# Changing an antibody against a Raineyella YCII-related protein

An aspartate at the end of a helix, followed by a second aspartate and an arginine, marks this site on the YCII-related domain-containing protein from Raineyella. The starting antibody Fv gathered its heavy chain around that charged turn, while its light chain lay along the helix and a neighbouring strand. All structures and outcomes here were computed from models of the interface, not measured.

Target: MPQYLLSVHHGDEDAMGQGAPAEQILADVAAFNNALLADDRMVFAGGLLPASEARVVDATGPKVEMRRGTFLPGALQLGGFWVVRAADATEALELAERASAACRLAVEVRPFQEES

Starting antibody: VH: QVQLQQSGPELVRPGVSVKISCKGSGYTSTSITYHWVKQSHAKSLEWIGVFRVNIDYTNYNQKFKGRATMTVDKSSSTAYMELARLTSEDSAIYYCARIDTDFKTNIINTYWGQGTSVTVSS VL: DIVLTQSPASLAVSLGQRATISCRASESLDMFLLSLLNWFQQKPGQPPKLLISAGSTLQSGVPARFIGSGSGTDFSLNIHPVEEDDTAMYFCQQISIRTRTFGGGTKLEIK

Numbering runs sequentially along each chain. Antibody residues are marked heavy or light, and the others belong to the target. Each mutant was built on the running best, initially the starting antibody, and compared with it.

Mutant 1. Heavy N54->K + heavy I55->D + light F32->Y altered CDR-H2 and CDR-L1. Heavy N54 had no steady contact, heavy I55 rested against M1 and A87, and light F32 touched V29, N33 and A45 to G47. The mutant was a better predicted binder and became the running best. Heavy K54 formed salt bridges with E91 and E94, heavy D55 sat near the like-charged E91, and light Y32 kept a backbone hydrogen bond to N33. The new bridges may have helped, but the three changes share the credit.

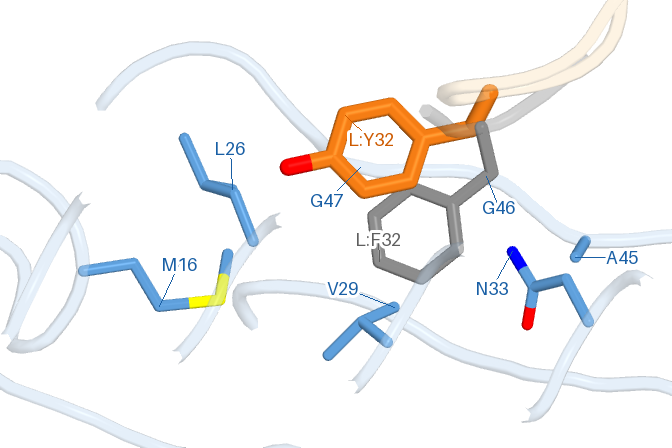
Light F32->Y near target V29, N33 and A45 to G47, with the old side chain gray, the new one orange and the target's residues blue. The close-ups each come from a single predicted structure, whose polar contacts are dashed; the discussion ignores those that don't recur across predictions.

Mutant 2. Next came light M31->D + light A54->N + light R100->Y. Light M31 lay against M42, F44 and A45, light A54 grazed N34, and light R100 bonded to the L37 backbone and paired with D40. This was a far poorer predicted binder. Light D31 made no steady contact, light N54 still only grazed N34, and light Y100 kept the backbone bond but exchanged the salt bridge for a hydrogen bond. Added negative charge may have been unwelcome on this acidic target.

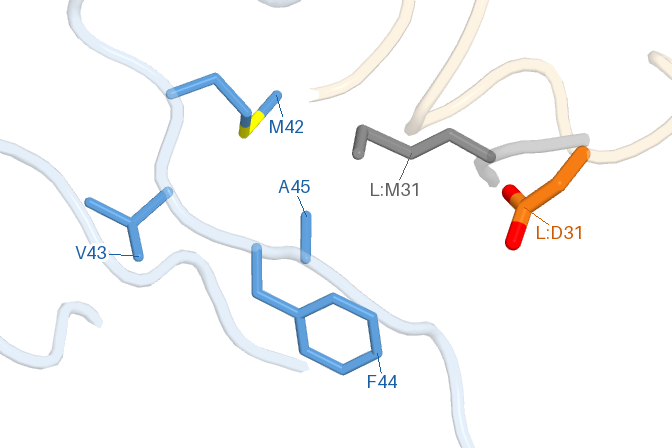
Light M31->D beside target M42 to A45.

Mutant 3. Light I97->V shortened a CDR-L3 side chain resting on V43. Predicted binding was about the same. Valine still reached V43 and added a backbone hydrogen bond to R85, so the missing methyl group apparently mattered little.

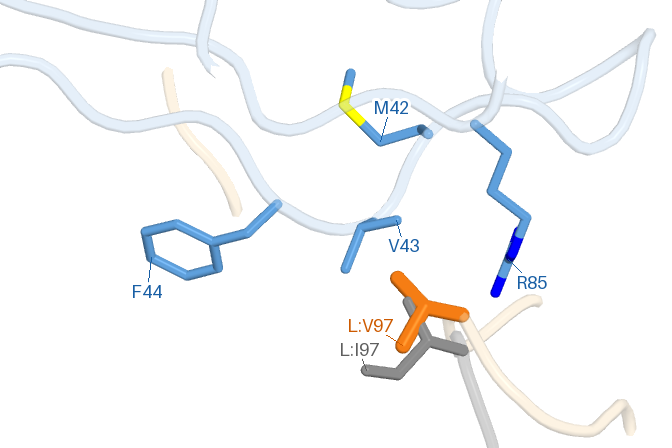
Light I97->V near target V43 and R85.

Mutant 4. Heavy K104->R replaced a CDR-H3 lysine that only brushed R98. The mutant was neither a better nor a poorer predicted binder. Arginine kept the same charge and the same marginal contact.

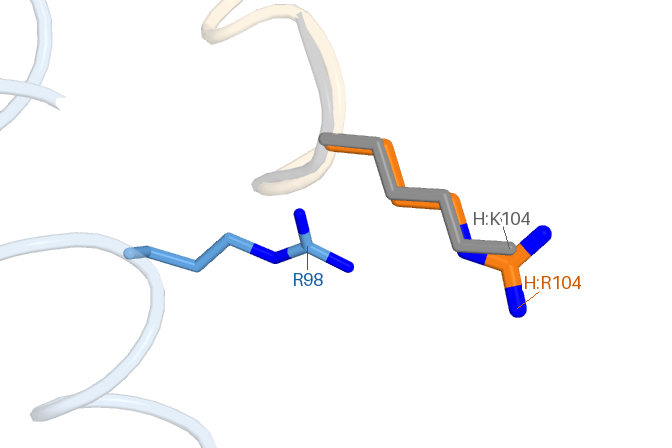
Heavy K104->R beside target R98.

Mutant 5. Heavy D55->W put a large ring in place of the aspartate near E91. The result was a poorer predicted binder. Tryptophan touched M1, R41, A87 and E91, but heavy K54 lost both salt bridges and heavy Y57 lost its hydrogen bond to D40. The extra packing probably did not repay the disturbance to its neighbours.

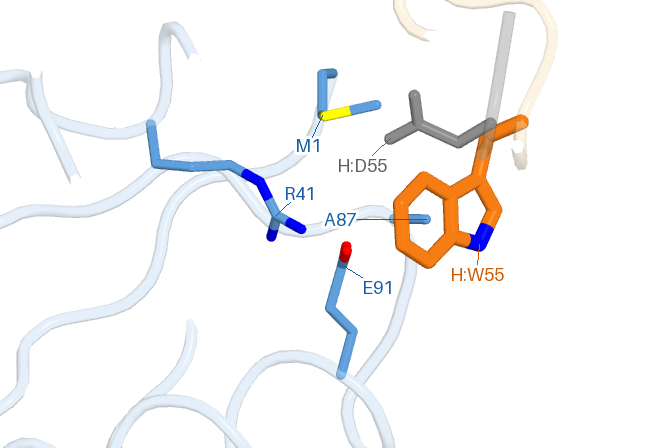
Heavy D55->W among target M1, R41, A87 and E91.

Mutant 6. Heavy T101->N + heavy K104->D + light Y32->Q changed residues touching, respectively, A35 and D39, the edge of R98, and N33, G46 and G47. A far poorer predicted binder emerged. Heavy D104 gained a salt bridge with R98 and heavy N101 bonded to the A35 backbone, but light Q32 retained only G46, and heavy F103 lost contact with target F32 and R41. The new polar bonds seemingly could not replace that packing.

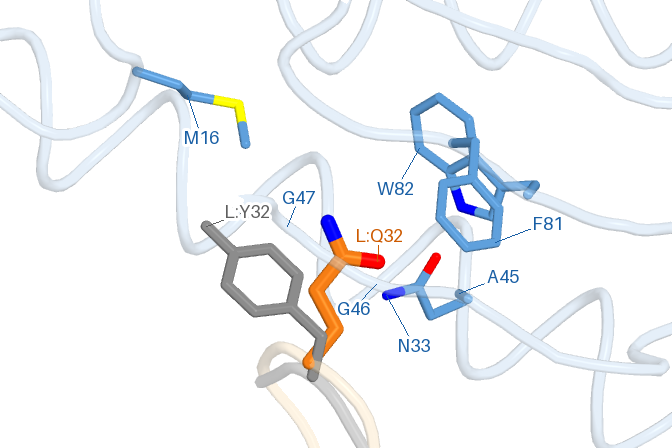
Light Y32->Q near target N33 and A45 to G47.

Mutant 7. Light Y32->H alone exchanged the ring that lay on G46 and G47 and bonded through its backbone to N33. It made a comparable predicted binder. Histidine lost the bond but covered A45 to G47, suggesting that a smaller flat ring could also serve here.

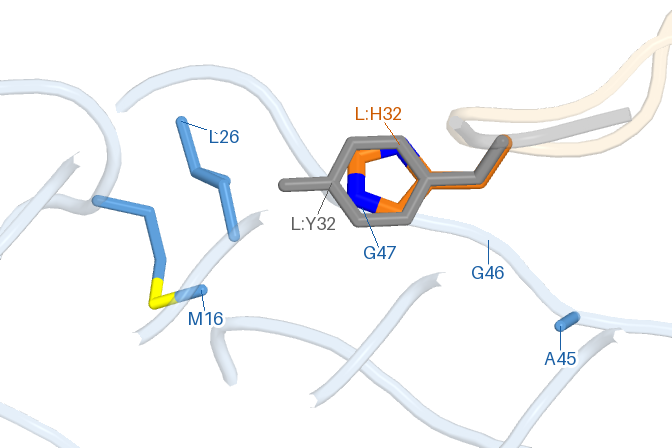
Light Y32->H against target A45 to G47.

Mutant 8. Heavy T101->F + heavy F103->N + heavy I108->F reworked CDR-H3. Heavy T101 touched A35 and D39, heavy I108 touched N34, A35 and A38, and heavy F103 nestled among target F32, A35, L36, D39, R41 and L95. This mutant was a much poorer predicted binder. Heavy N103 reached only R98, while heavy F101 kept just A35 and heavy F108 just N34. Vacating the largely hydrophobic patch was a likely cause, though it was not isolated.

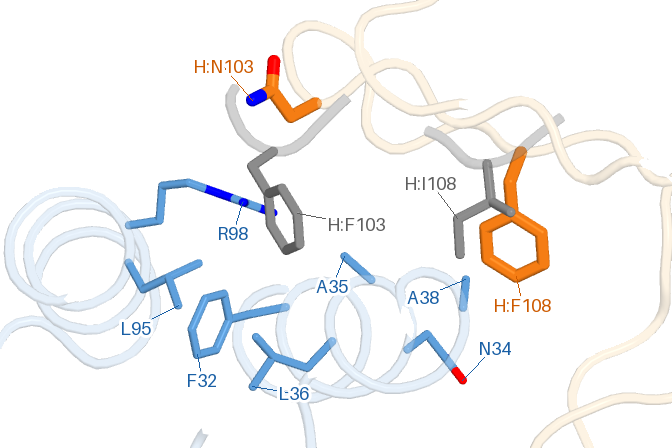
Heavy F103->N + heavy I108->F near target F32, N34, A35, L36, A38, L95 and R98.

Mutant 9. Light M31->K replaced the methionine lying on M42, F44 and A45. It proved a better predicted binder and became the running best. Lysine itself had no steady contact, but light Y32 gained packing with N33 and L37, and heavy D55 with M1, while a few other contacts faded. Loop rearrangement or favourable overall charge may have contributed, since the lysine's own contacts do not explain the gain.

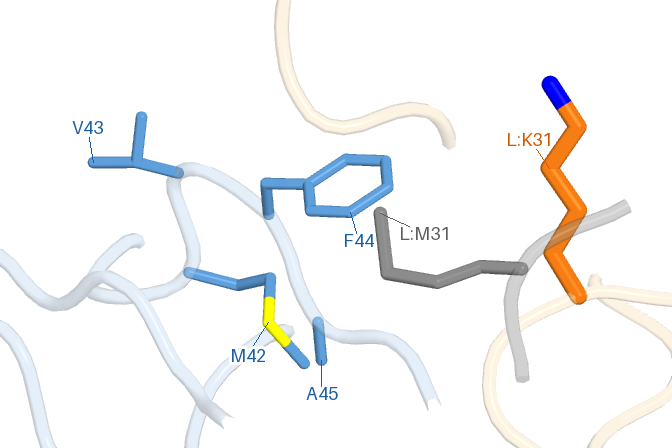
Light M31->K beside target M42 to A45.

Mutant 10. Heavy D55->I restored the original residue where aspartate now touched M1 and lay near E91. The reversion was a poorer predicted binder. Isoleucine kept the M1 contact and removed the like-charge pairing, so the contacts leave the loss unexplained. As with tryptophan, a hydrophobic side chain may have suited this loop less well.

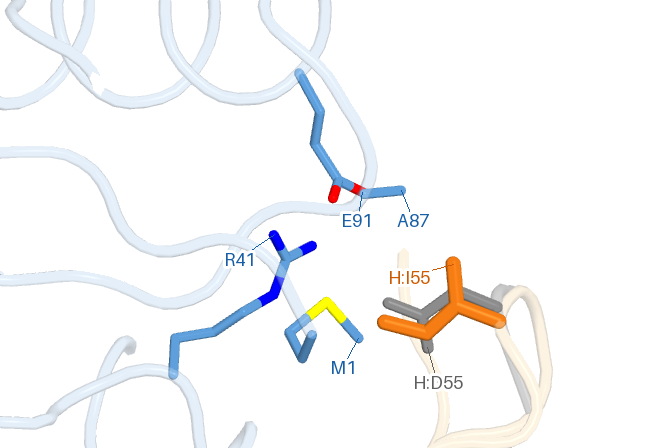
Heavy D55->I near target M1, R41, A87 and E91.

Mutant 11. Heavy T33->S + heavy R52->K + heavy N59->D lay around the charged turn. Heavy T33 rested on D39, heavy R52 bonded to the backbones of D39 and D40, and heavy N59 grazed D40. Together they gave a poorer predicted binder. Heavy K52 paired with D39 but lost the D40 bond, heavy S33 and heavy D59 contributed little contact, and heavy Y57 let go of D40. Lysine probably could not reproduce arginine's spread of hydrogen bonds.

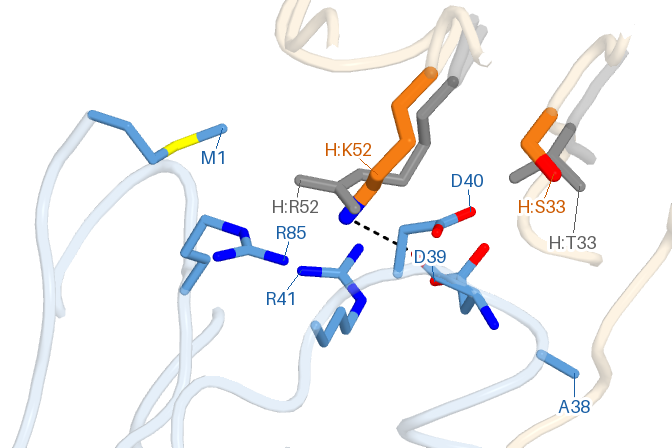
Heavy R52->K + heavy T33->S around target A38 to R41.

Mutant 12. Heavy T101->Y enlarged the residue sitting on A35 and D39. This was a poorer predicted binder. Tyrosine kept both contacts, but heavy F103 left target F32, A35 and L36 for E91 and E94. The added bulk apparently pushed that ring off its hydrophobic seat.

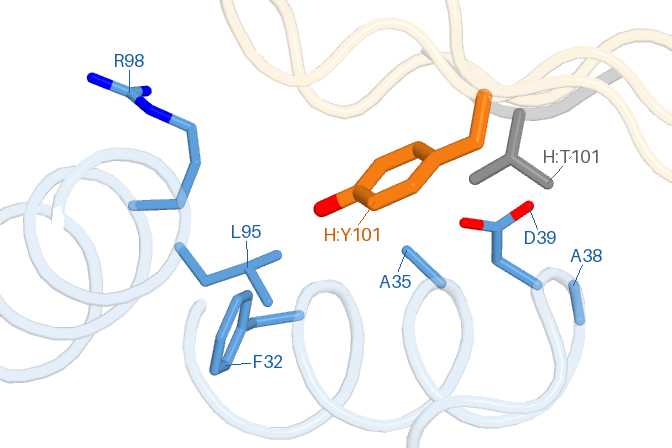
Heavy T101->Y near target F32, A35, D39 and L95.

Mutant 13. In heavy S31->T + heavy T33->R + light I97->L, the old serine hydrogen-bonded to D39, the threonine packed against it, and the isoleucine touched M42 and V43. The mutant was a far poorer predicted binder. Its placement on the target was too uncertain to assign contacts. Crowding by arginine near D39 is one possible explanation.

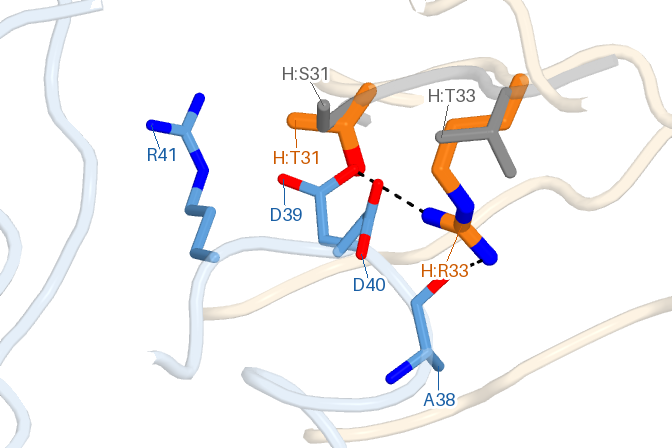
Heavy T33->R + heavy S31->T near target A38 to R41.

Mutant 14. Heavy K104->Y revisited the lysine at the edge of R98. Predicted binding hardly moved. Tyrosine packed against R98, while light L33 lost L26. As with arginine, the position appeared tolerant.

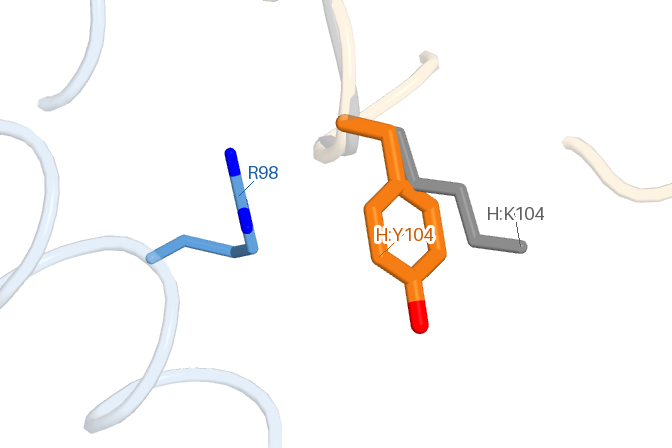
Heavy K104->Y beside target R98.

Mutant 15. Heavy R52->Y + heavy F103->W + light L34->E replaced the arginine gripping the turn, the ring in the hydrophobic patch, and a leucine on A30, N33 and N34. The combination was a far poorer predicted binder. Heavy Y52 bonded to R41 and E91 instead of the turn's D39 and D40, heavy W103 shifted toward R98, and light E34 bonded to N34. Heavy K54 swapped E91 for D88. Losing the hold on D39 and D40 may have outweighed the new bonds.

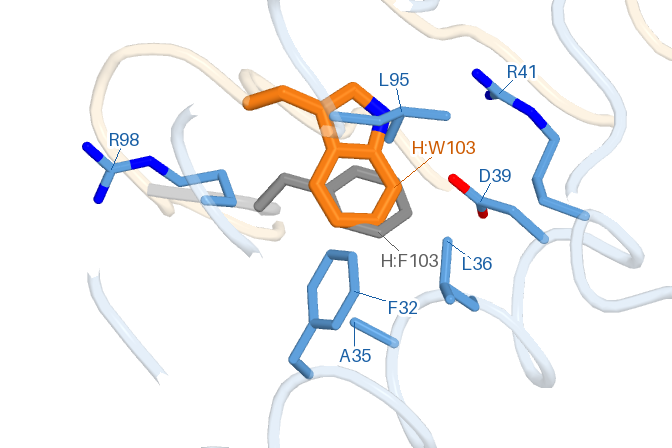
Heavy F103->W among target F32, A35, L36, D39, R41, L95 and R98.

Mutant 16. Heavy F103->L + light L34->F + light I97->V changed the same ring and leucine, plus the isoleucine on M42 and V43. It yielded a poorer predicted binder. Heavy L103 kept only A35, R41 and L95, light F34 traded A30 for L37, and light V97 had no steady contact. Leucine may have underfilled the patch, although the other changes could share the blame.

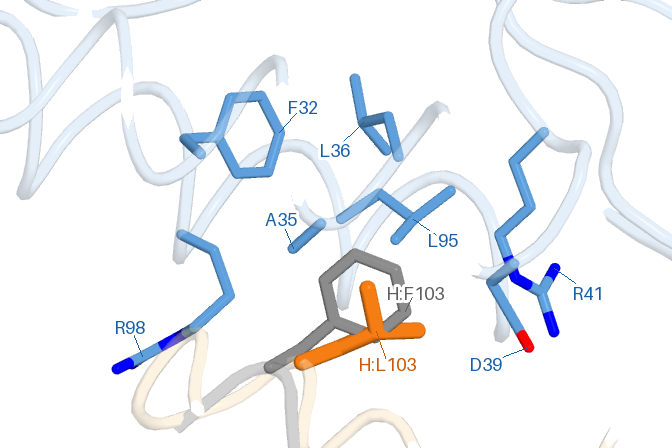
Heavy F103->L near target F32, A35, L36, R41 and L95.

Mutant 17. Heavy T101->V replaced the hydroxyl of the threonine on A35 and D39 with a methyl group. The mutant was a similar predicted binder. Valine kept both contacts and added A38, while heavy F103 lost only target F32. Considering tyrosine's result, size probably mattered more here than polarity.

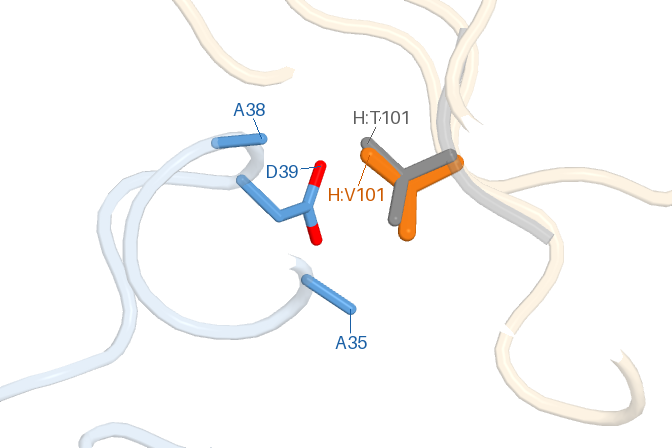
Heavy T101->V against target A35, A38 and D39.

The overall best was mutant 9, carrying heavy N54->K + heavy I55->D + light M31->K + light F32->Y. It was a far better predicted binder than the starting antibody, with a confidently modelled interface.

Final antibody: VH: QVQLQQSGPELVRPGVSVKISCKGSGYTSTSITYHWVKQSHAKSLEWIGVFRVKDDYTNYNQKFKGRATMTVDKSSSTAYMELARLTSEDSAIYYCARIDTDFKTNIINTYWGQGTSVTVSS VL: DIVLTQSPASLAVSLGQRATISCRASESLDKYLLSLLNWFQQKPGQPPKLLISAGSTLQSGVPARFIGSGSGTDFSLNIHPVEEDDTAMYFCQQISIRTRTFGGGTKLEIK

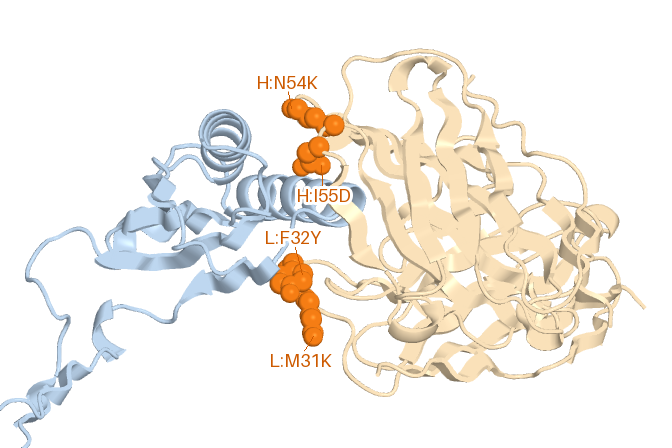
The final complex, with the target pale blue, the antibody pale orange and side chains differing from the start as orange spheres.

The predictions favor a binder that holds the D39 and D40 turn with heavy R52, supported by heavy S31, heavy T33 and heavy Y57, and fills the patch around A35, L36 and L95 with heavy F103. Every replacement of heavy R52 or heavy F103 fared worse, though always alongside other changes. Heavy 101 should stay small, as threonine or valine. Near E91, the models favor heavy K54 with an aspartate beside it at heavy 55. On the helix and strand, they favor a ring at light 32, with lysine preferred to methionine at light 31, while heavy 104 offers latitude. They argue against bulk at heavy 101, hydrophobic replacements at heavy 55, and new contacts gained at the expense of the turn or the hydrophobic patch.